The target is an NAD+ diphosphatase from the Terrabacteria group.

Target sequence: MNLYFKRDQQCFNFKVAAVIRKDNQILLKKNLGDKHYSLPSGSVRFGETTDYAIKRSLFEDLNIKVKVEKLLSINENFFDYQTDEYHEVLFVYLCEVNEEIEVHEYEDFDWHELNKLQDMNLKPALNYHDLKKLPQTIAHNVLK

Starting minibinder sequence: NRSSEYTEEILEILIRAIMRALGLEGEIQFSEDDDGNVVAYADLDDSDSTLYLSFDEGRLQISIEPRPN

Predicted structure:
């Protein structure tokens, strides 16, 4: 069961997403009809660790096997959907792909150049400079 | 501002997930700050620091701070 709490019209959910790099490219999703790009993501389930949640989600949805390298950031997203107000917590992990990926079989996914991310409507926004440098610190918005 | 009904449950889930992701160990406990906000915290086993997690003004607040002696 996905981690989801609702009271009245206020909802909380917990999701994970992956930065998957290939050379100077990153795998992004754009659903039909959306104006923004997003990271490959999934929902965290009760009793499931977040590193397992992202591994499971990528395998189930894209047939991708990854190695989880590190937590990059914790993000909050506030949005409305239908009549509900959402508060979403999103963990973003850096992941290494163990095998070659055939993304053209998945219409919503494609590789995009890393150096063009700052010009894209990406949600959540990524700190492009942190992605270029090997961070030795824990995500900035988590450990201060 | 989020209702308190689920706040402690959400904070427990989040602090466990953060500790797992960062390789931190400690016993998770709960308190309230001066404003009555629920605070999840853990004295970290391998340091003199405490991890704190709360919702303040509807936003998640996360810090690692030295323990007072």
């Amino acid at each position: 069961m996905n981690l989801y709490f609702k009271r009245d019209q206020q909802c909380f959910n917990f999701k994970v997403a992956a930065v998957i790099r290939k050379d100077n490219q990153i795998l992004l999703k754009k659903n039909l009809g959306d104006k923004h790009y997003s990271l490959p993501s999934g929902s965290v389930r009760f009793g499931e660790t977040t590193d397992y949640a992202i591994k499971r989600s990528l395998f189930e949805d894209l047939n991708i096997k990854v190695k989880v390298e590190k937590l990059l950031s914790i993000n909050e997203n506030f949005f409305d959907y239908q009549t509900d107000e959402y508060h979403e917590v999103l963990f973003v992990y850096l992941c290494e792909v163990n095998e070659e990926i055939e993304v053209h079989e998945y219409e919503d996914f494609d590789w995009h150049e890393l150096n063009k991310l700052q010009d894209m409507n990406l949600k959540p926004a990524l700190n492009y400079h942190d992605l270029k440098k090997l961070p030795q610190t824990i995500a900035h918005n988590v450990l201060k | 501002n989020r209702s308190s009904e689920y706040t402690e449950e959400i904070l427990e889930i989040l602090i466990r997930a953060i500790m797992r992701a960062l390789g931190l160990e400690g016993e998770i406990q709960f308190s309230e700050d001066d404003d009555g906000n629920v605070v999840a915290y853990a004295d970290l086993d391998d340091s003199d620091s405490t991890l704190y997690l709360s919702f303040d003004e509807g936003r998640l607040q996360i810090s690692i701070e030295p323990r007072p002696n």

All structures and effects on binding described here are computed predictions, not measurements.

The first step evaluates Asn1Arg + Glu9Arg + Leu14Lys + Ala17Val, and this binder is predicted to bind far more weakly than the starting design. Leu14, on the binder's first helix, originally rests against target Phe12, Phe14 and Val89, with Ala17 one turn along against target Phe14 and Phe91. The variant cannot be placed reliably on the target. Burying a charged lysine in this hydrophobic patch is a plausible cause, although the other mutations may contribute. The starting sequence remains the working design.

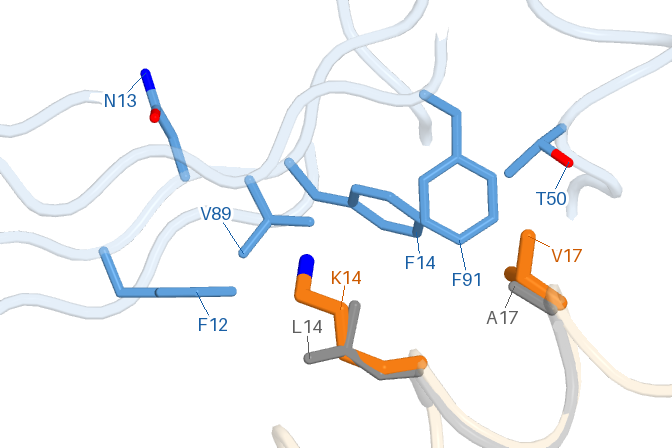
Leu14Lys + Ala17Val is overlaid on the earlier pose near target Phe12, Phe14, Val89 and Phe91, with old side chains gray, new ones orange and target residues blue. Dashes in these pictures mark polar contacts in a single prediction; only those that persist from model to model count as bonds in the text.

Ile10Trp + Leu60Met, compared with the working design, produces much looser predicted binding. Binder Ile10 lies against target Phe5 and Phe12, while Leu60, on the fourth strand, makes a backbone hydrogen bond to target Glu76. No dependable complex emerges after the change. Methionine could in principle keep a backbone bond, so suspicion falls more on the bulk of tryptophan.

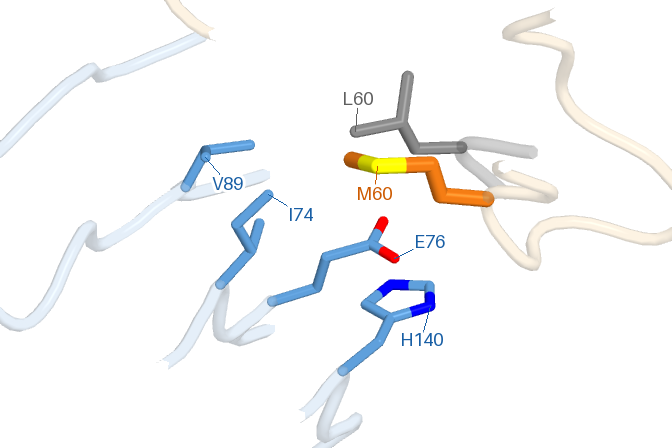
Leu60Met is shown beside target Ile74, Glu76, Val89 and His140.

Ala21Asp + Leu22Tyr leaves the design a far weaker binder in the prediction, with no trustworthy pose. Near the end of the binder's helix, Ala21 touches target Leu71 and Leu22 touches target Ile138. These aliphatic partners offer nothing to compensate an aspartate for losing water, and a tyrosine ring may fit poorly.

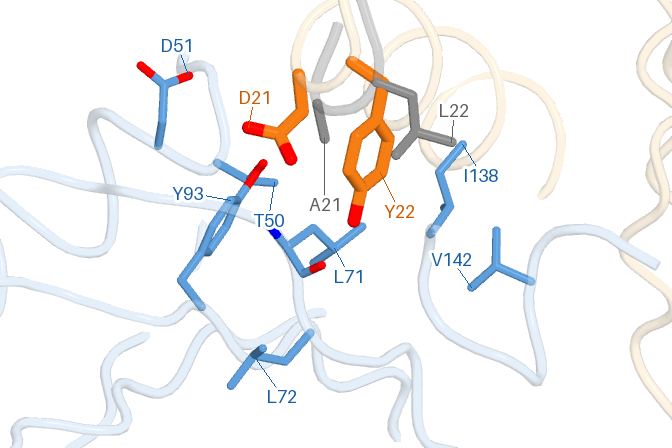
Ala21Asp + Leu22Tyr is overlaid on the earlier pose near target Leu71, Tyr93 and Ile138.

The predicted affinity of the Ala17Gln + Arg59Val variant rises above that of the working design. Gln17 keeps the alanine's contacts with target Phe14 and Phe91, reaches target Thr49 and Thr50, and hydrogen bonds to the target backbone at Glu48 and Thr50. Its methylenes and terminal amide seem well matched to the polar rim of an aromatic patch. On the fourth strand, Arg59 only grazes target Glu76, whereas Val59 settles against target Phe78 and Val142. Either mutation could supply the gain, and both are carried forward.

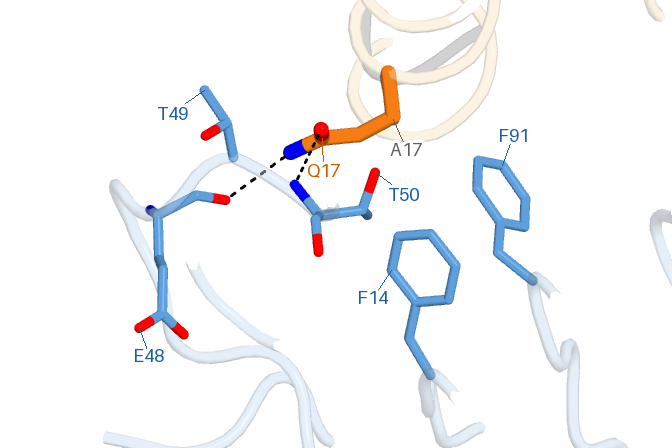
Ala17Gln is shown with target Phe14, Glu48, Thr49, Thr50 and Phe91.

Ile13Tyr + Ile62Gln, applied to this new working design, yields a much looser binder in the model. On the helix, Tyr13 retains contact with target Leu3 and Phe14 but gives up Phe5. On the fourth strand, Gln62 only brushes target His140, against which the isoleucine packs. Although some contacts form elsewhere, binder Gln17 loses target Phe14 and its bond to Glu48, and binder Val59 loses target Phe78, suggesting a disturbance that spreads across the interface.

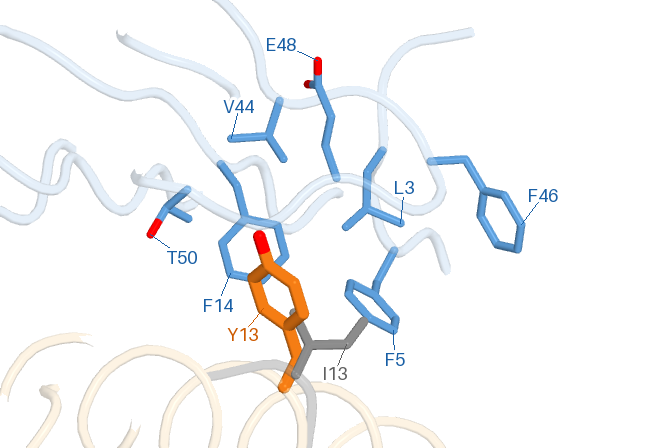
Ile13Tyr is shown among target Leu3, Phe5, Phe14 and Phe46.

The next step tests Gln17Lys + Arg20His, which is predicted to bind far more weakly than the working design. The mutations remove the amide that bonds to the target backbone and, one helical turn away, the arginine that forms a salt bridge with target Asp51. Lysine can donate hydrogen bonds but cannot accept them, and may be a poor substitute for glutamine here. Without a reliable pose, this remains an inference.

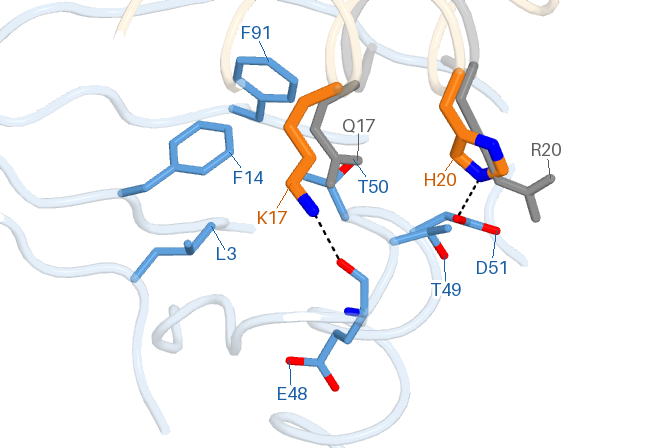
Gln17Lys + Arg20His is shown near target Glu48, Thr49, Thr50 and Asp51.

Arg2Lys + Tyr6Phe + Leu14Val + Gln17Asp produces much looser computed binding than the working design, and the binder's placement becomes uncertain. Valine is shorter than Leu14 and may not reach target Phe14 and Val89. Aspartate is likewise shorter than Gln17, and would bring a negative charge close to the target's aromatic rings and backbone carbonyls. Neither effect can be separated from those at binder positions 2 and 6.

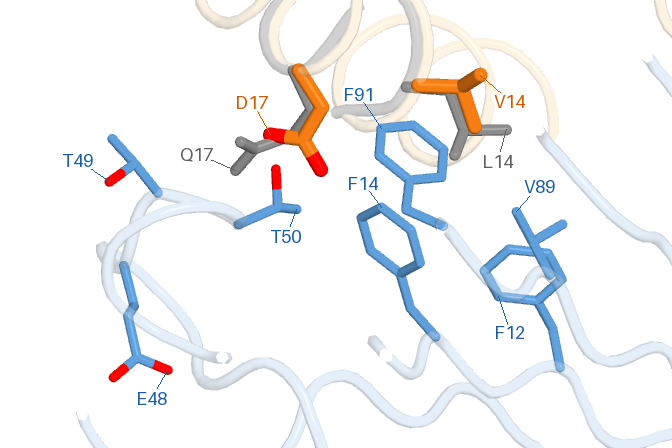
Leu14Val + Gln17Asp is overlaid on the earlier pose near target Phe14, Glu48, Thr50 and Val89.

Arg2Glu + Ser3Asp leaves the design a stronger predicted binder. Beforehand, these positions in the binder's N-terminal loop do little: Arg2 has no lasting partner and Ser3 only skims target Arg7. Afterwards, Glu2 makes a backbone hydrogen bond to that arginine and Asp3 forms a salt bridge with it, while binder Leu14 regains contact with target Phe12. An acidic loop plausibly complements the target's positive charge, and the pair joins the working design.

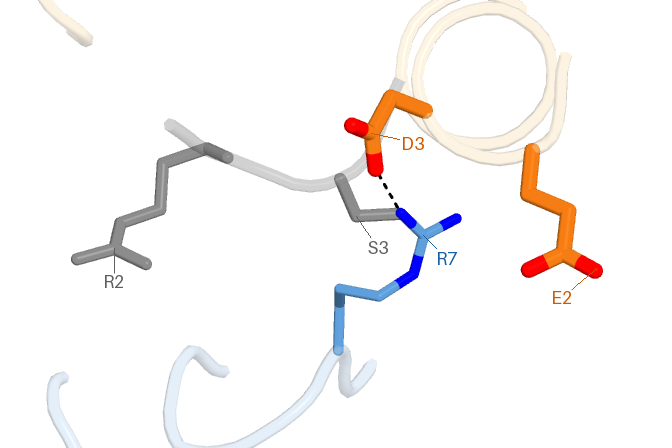
Arg2Glu + Ser3Asp is shown beside target Arg7, with the old binder overlaid on the new pose.

With Asp3Tyr + Ser4Asp + Arg20His + Glu32Lys, affinity for the target is expected to increase. Tyr3 makes no persistent contact, but Asp4 takes over the salt bridge to target Arg7. His20 stays against target Thr49 and replaces the salt bridge to target Asp51 with a hydrogen bond. Position 32, on the binder's first strand, engages the target in neither form. These exchanges do not clearly explain the gain, but the acceptance of His20 points to Gln17Lys as the likelier cause of their earlier joint loss. All four mutations are kept.

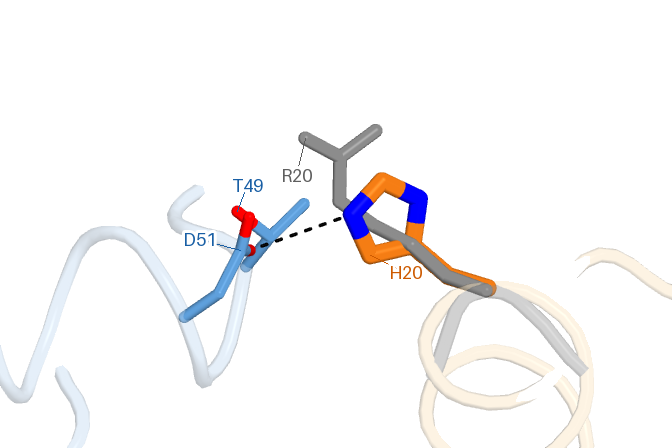
Arg20His is shown with target Thr49 and Asp51.

The modelled affinity of the Asp4Arg + Glu9Ser + Ile18Asn + Gly58Val variant sinks far below that of the working design. No convincing pose is found, and several causes are possible. Arg4 would face target Arg7 with a like charge, Ser9 offers less surface to target Phe5, and Asn18 puts a polar group where isoleucine meets target Ile74 and Phe91. Valine may also strain the binder loop at Gly58.

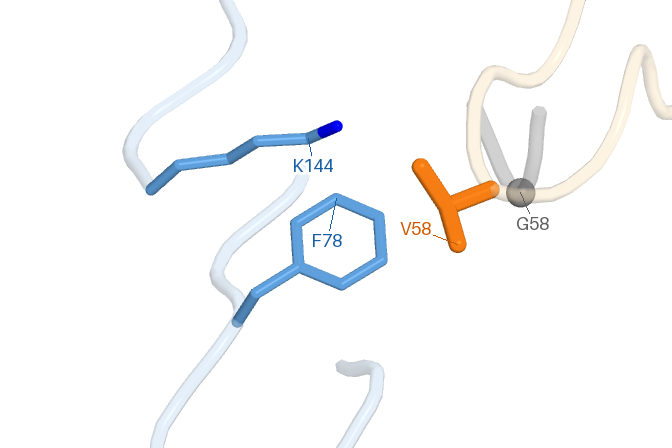
Gly58Val is overlaid on the earlier pose near target Phe78 and Lys144.

Tyr6Arg + Ile18Leu, applied to the working design, yields a far looser predicted binder. Tyr6, early in the helix, lies along target Phe5, Lys6 and Arg7 and hydrogen bonds to the backbone of Phe5. Arg6 keeps only the packing against Phe5, and the salt bridge from binder Asp4 disappears, perhaps because this basic stretch of the target repels the added charge. Leu18 still meets target Ile74 but loses Phe91, so even this conservative exchange may carry a cost.

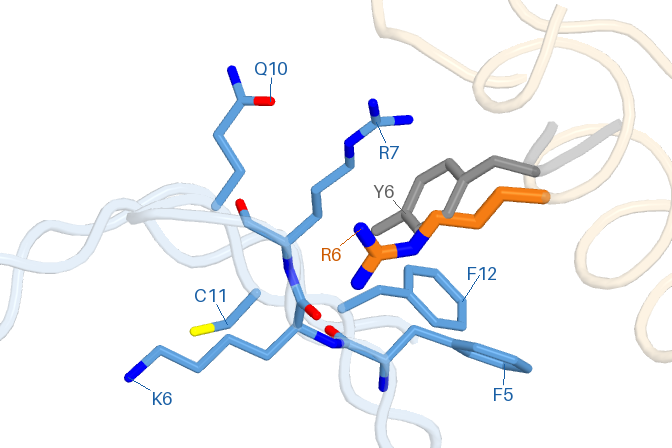
Tyr6Arg is shown alongside target Phe5, Lys6 and Arg7.

With Leu14Phe + Leu60Tyr, affinity is expected to decrease. The new ring at binder position 14 gains target Ile74 and Phe91 while losing Phe12. Tyr60 keeps the backbone bond to target Glu76 and adds packing against target Phe12, Glu76 and His87. However, binder Tyr6, Ile13 and Ile18 lose target Lys6, Phe14 and Phe91, respectively. The larger rings appear to make their contacts at the expense of other helix residues.

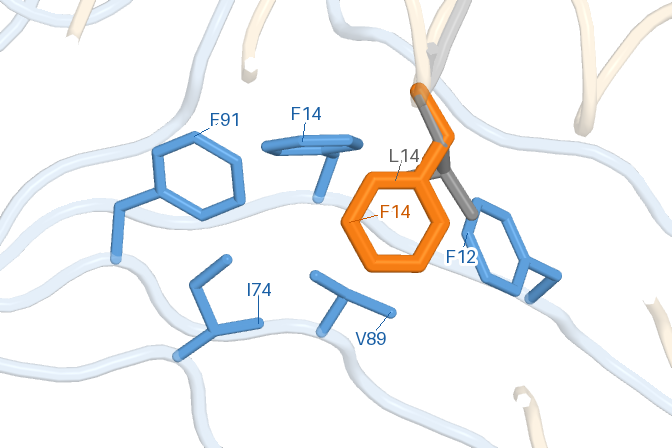
Leu14Phe is shown among target Phe12, Phe14, Ile74, Val89 and Phe91.

The following step evaluates Tyr6Phe + Gln17Ala + Val59Gly + Ile64Leu, which is computed to bind more weakly than the working design. Phe6 preserves the ring contacts but lacks the hydrogen bond to the backbone of target Phe5. Ala17 keeps target Phe14 and Phe91 but makes none of glutamine's hydrogen bonds, and Gly59 gives up the packing on target Phe78 and Val142. Binder position 64 has no stable contact either way. New backbone bonds to target Arg7 and Lys144 apparently do not offset these losses and that of the binder's Asp4 salt bridge.

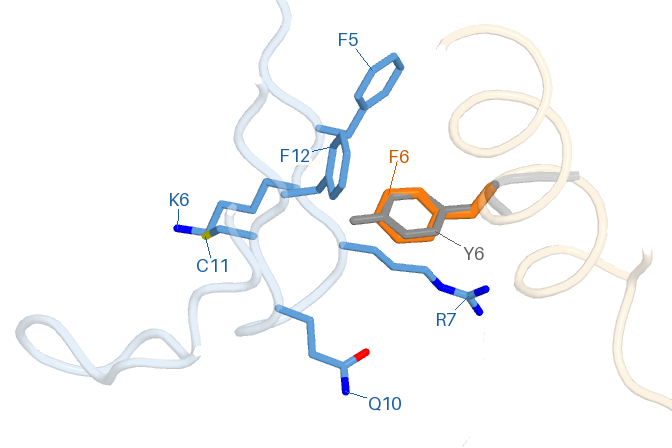
Tyr6Phe is shown alongside target Phe5, Lys6 and Arg7.

Val59Thr + Leu60His, compared with the working design, produces much looser modelled binding. Threonine resembles valine in shape, yet only grazes target Phe78 and Lys144, and His60 loses the backbone bond to target Glu76. Added polarity seems to unseat the fourth strand from a largely nonpolar surface. The salt bridge between binder Asp4 and target Arg7 is also lost.

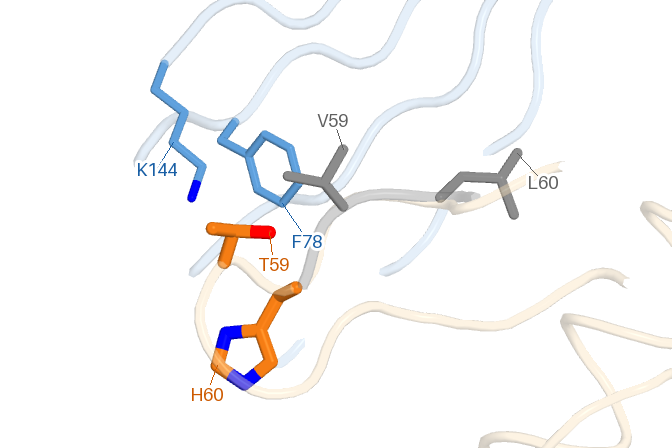
Val59Thr + Leu60His is shown near target Phe78 and Lys144, with the old binder overlaid on the new pose.

Val38Pro + Val59Gly leaves the design a weaker binder by prediction. Glycine again removes the side chain that rests on target Phe78 and Val142, consistent with a useful role for Val59. Position 38 makes no regular contact with the target, but proline could distort the binder's second strand, so the loss cannot be assigned to glycine alone.

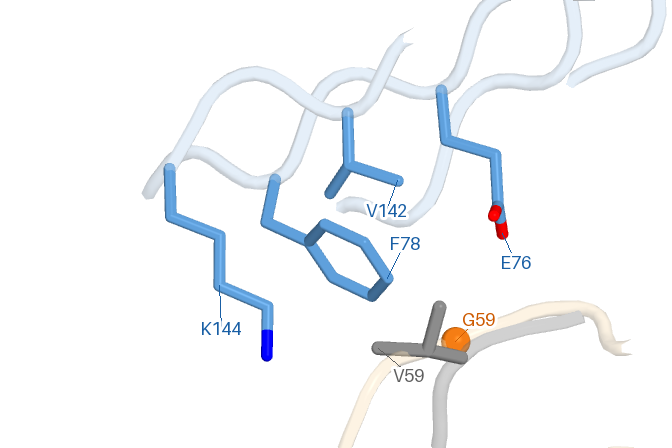
Val59Gly is shown with target Glu76, Phe78, Val142 and Lys144.

The predicted affinity of the Ile10Phe + Ile62Val variant falls far below that of the working design, and its pose is unresolved. Binder Ile10 sits against target Phe5 and Phe12, whereas Ile62 only lightly touches target Ile74 and His140. Together with the earlier tryptophan variant, this suggests that position 10 has little room for an aromatic ring, although neither substitution is tested alone.

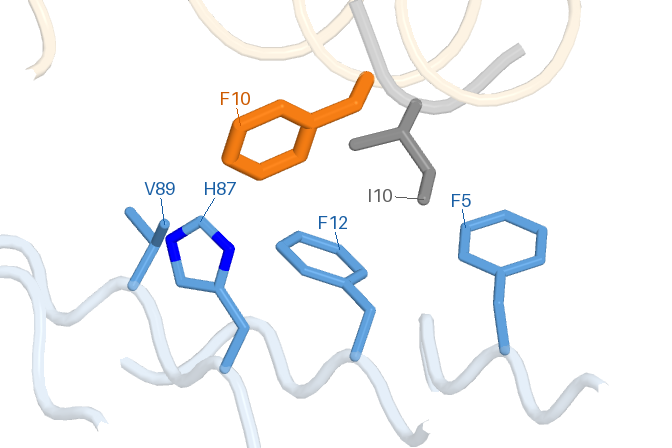
Ile10Phe is shown among target Phe5, Phe12, His87 and Val89.

Gln17Lys + Val59Ala yields a much looser binder in the model, with no credible placement on the target. Alanine would offer less surface to target Phe78 and Val142, but both variants with glycine at that position suffer less. Lysine is therefore the more likely cause, presumably because it replaces the backbone-binding amide with a charge beside target Phe14 and Phe91.

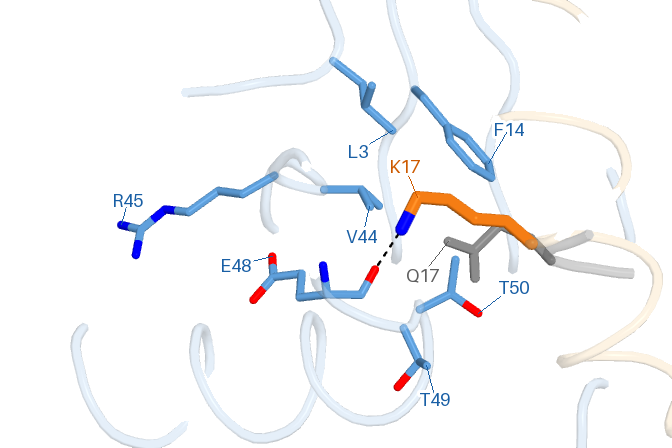
Gln17Lys is shown near target Phe14, Glu48, Thr49 and Thr50.

With Leu14Ile + Gln17Val, affinity is expected to drop sharply. Both new residues branch at the beta carbon, which is less favorable in a helix and may alter the fit against target Phe12, Phe14 and Val89. Valine also cannot reproduce glutamine's hydrogen bonds to target Glu48 and Thr50. The complex is too uncertain to distinguish these explanations, and the working design is unchanged.

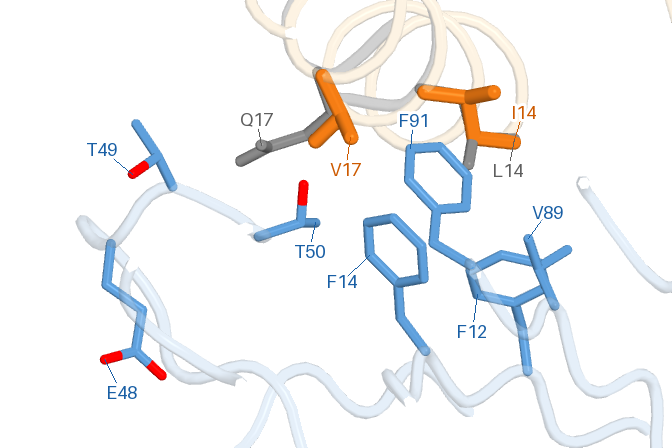
Leu14Ile + Gln17Val is overlaid on the earlier pose near target Phe12, Phe14, Thr50 and Val89.

The best design overall is the one reached at the ninth step, which differs from the start by Arg2Glu + Ser3Tyr + Ser4Asp + Ala17Gln + Arg20His + Glu32Lys + Arg59Val. It is predicted to bind far more strongly than the starting design, and its interface is modelled with confidence.

Final sequence: NEYDEYTEEILEILIRQIMHALGLEGEIQFSKDDDGNVVAYADLDDSDSTLYLSFDEGVLQISIEPRPN

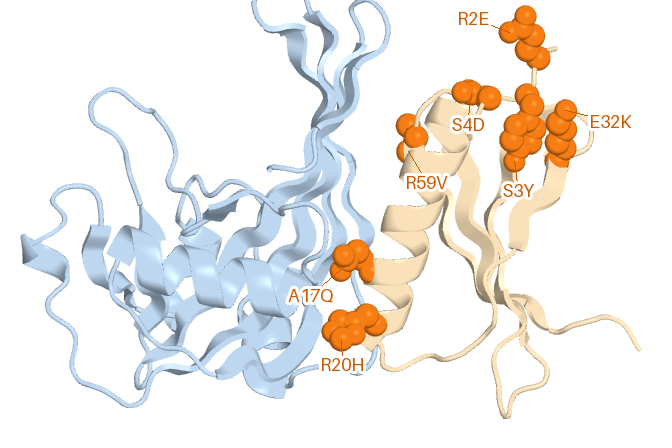
The whole final complex is shown with the target in pale blue, the binder in pale orange and the side chains that differ from the start as orange spheres.

Taken together, the predictions favor a binder that lays an aliphatic helix face across the target's aromatic surface. Binder Ile10, Ile13, Leu14 and Ile18 cover target Phe5, Phe12, Phe14, Ile74, Val89 and Phe91, while Ala21 and Leu22 extend the contact to target Leu71 and Ile138. On the binder's strands, Phe55 meets target His87, a compact hydrophobic residue such as Val59 suits target Phe78 and Val142, and Leu60 holds a backbone hydrogen bond to target Glu76.

Around this core, the favored side chains are polar and specifically paired. Glutamine at binder position 17 bonds to the target backbone at Glu48 and Thr50, and tyrosine at position 6 does the same at target Phe5. An acidic residue at binder position 3 or 4 complements target Arg7, and histidine or arginine at position 20 engages target Asp51.

The predictions disfavor charged or polar residues at binder positions 14, 18, 21, 59 and 60, aromatic rings at 10, 13 and 14, positive charge at 4 and 6, and the loss of Gln17 or Val59. Because every step changes several residues at once, these preferences are inferred from combinations, and they are firmest where different variants agree.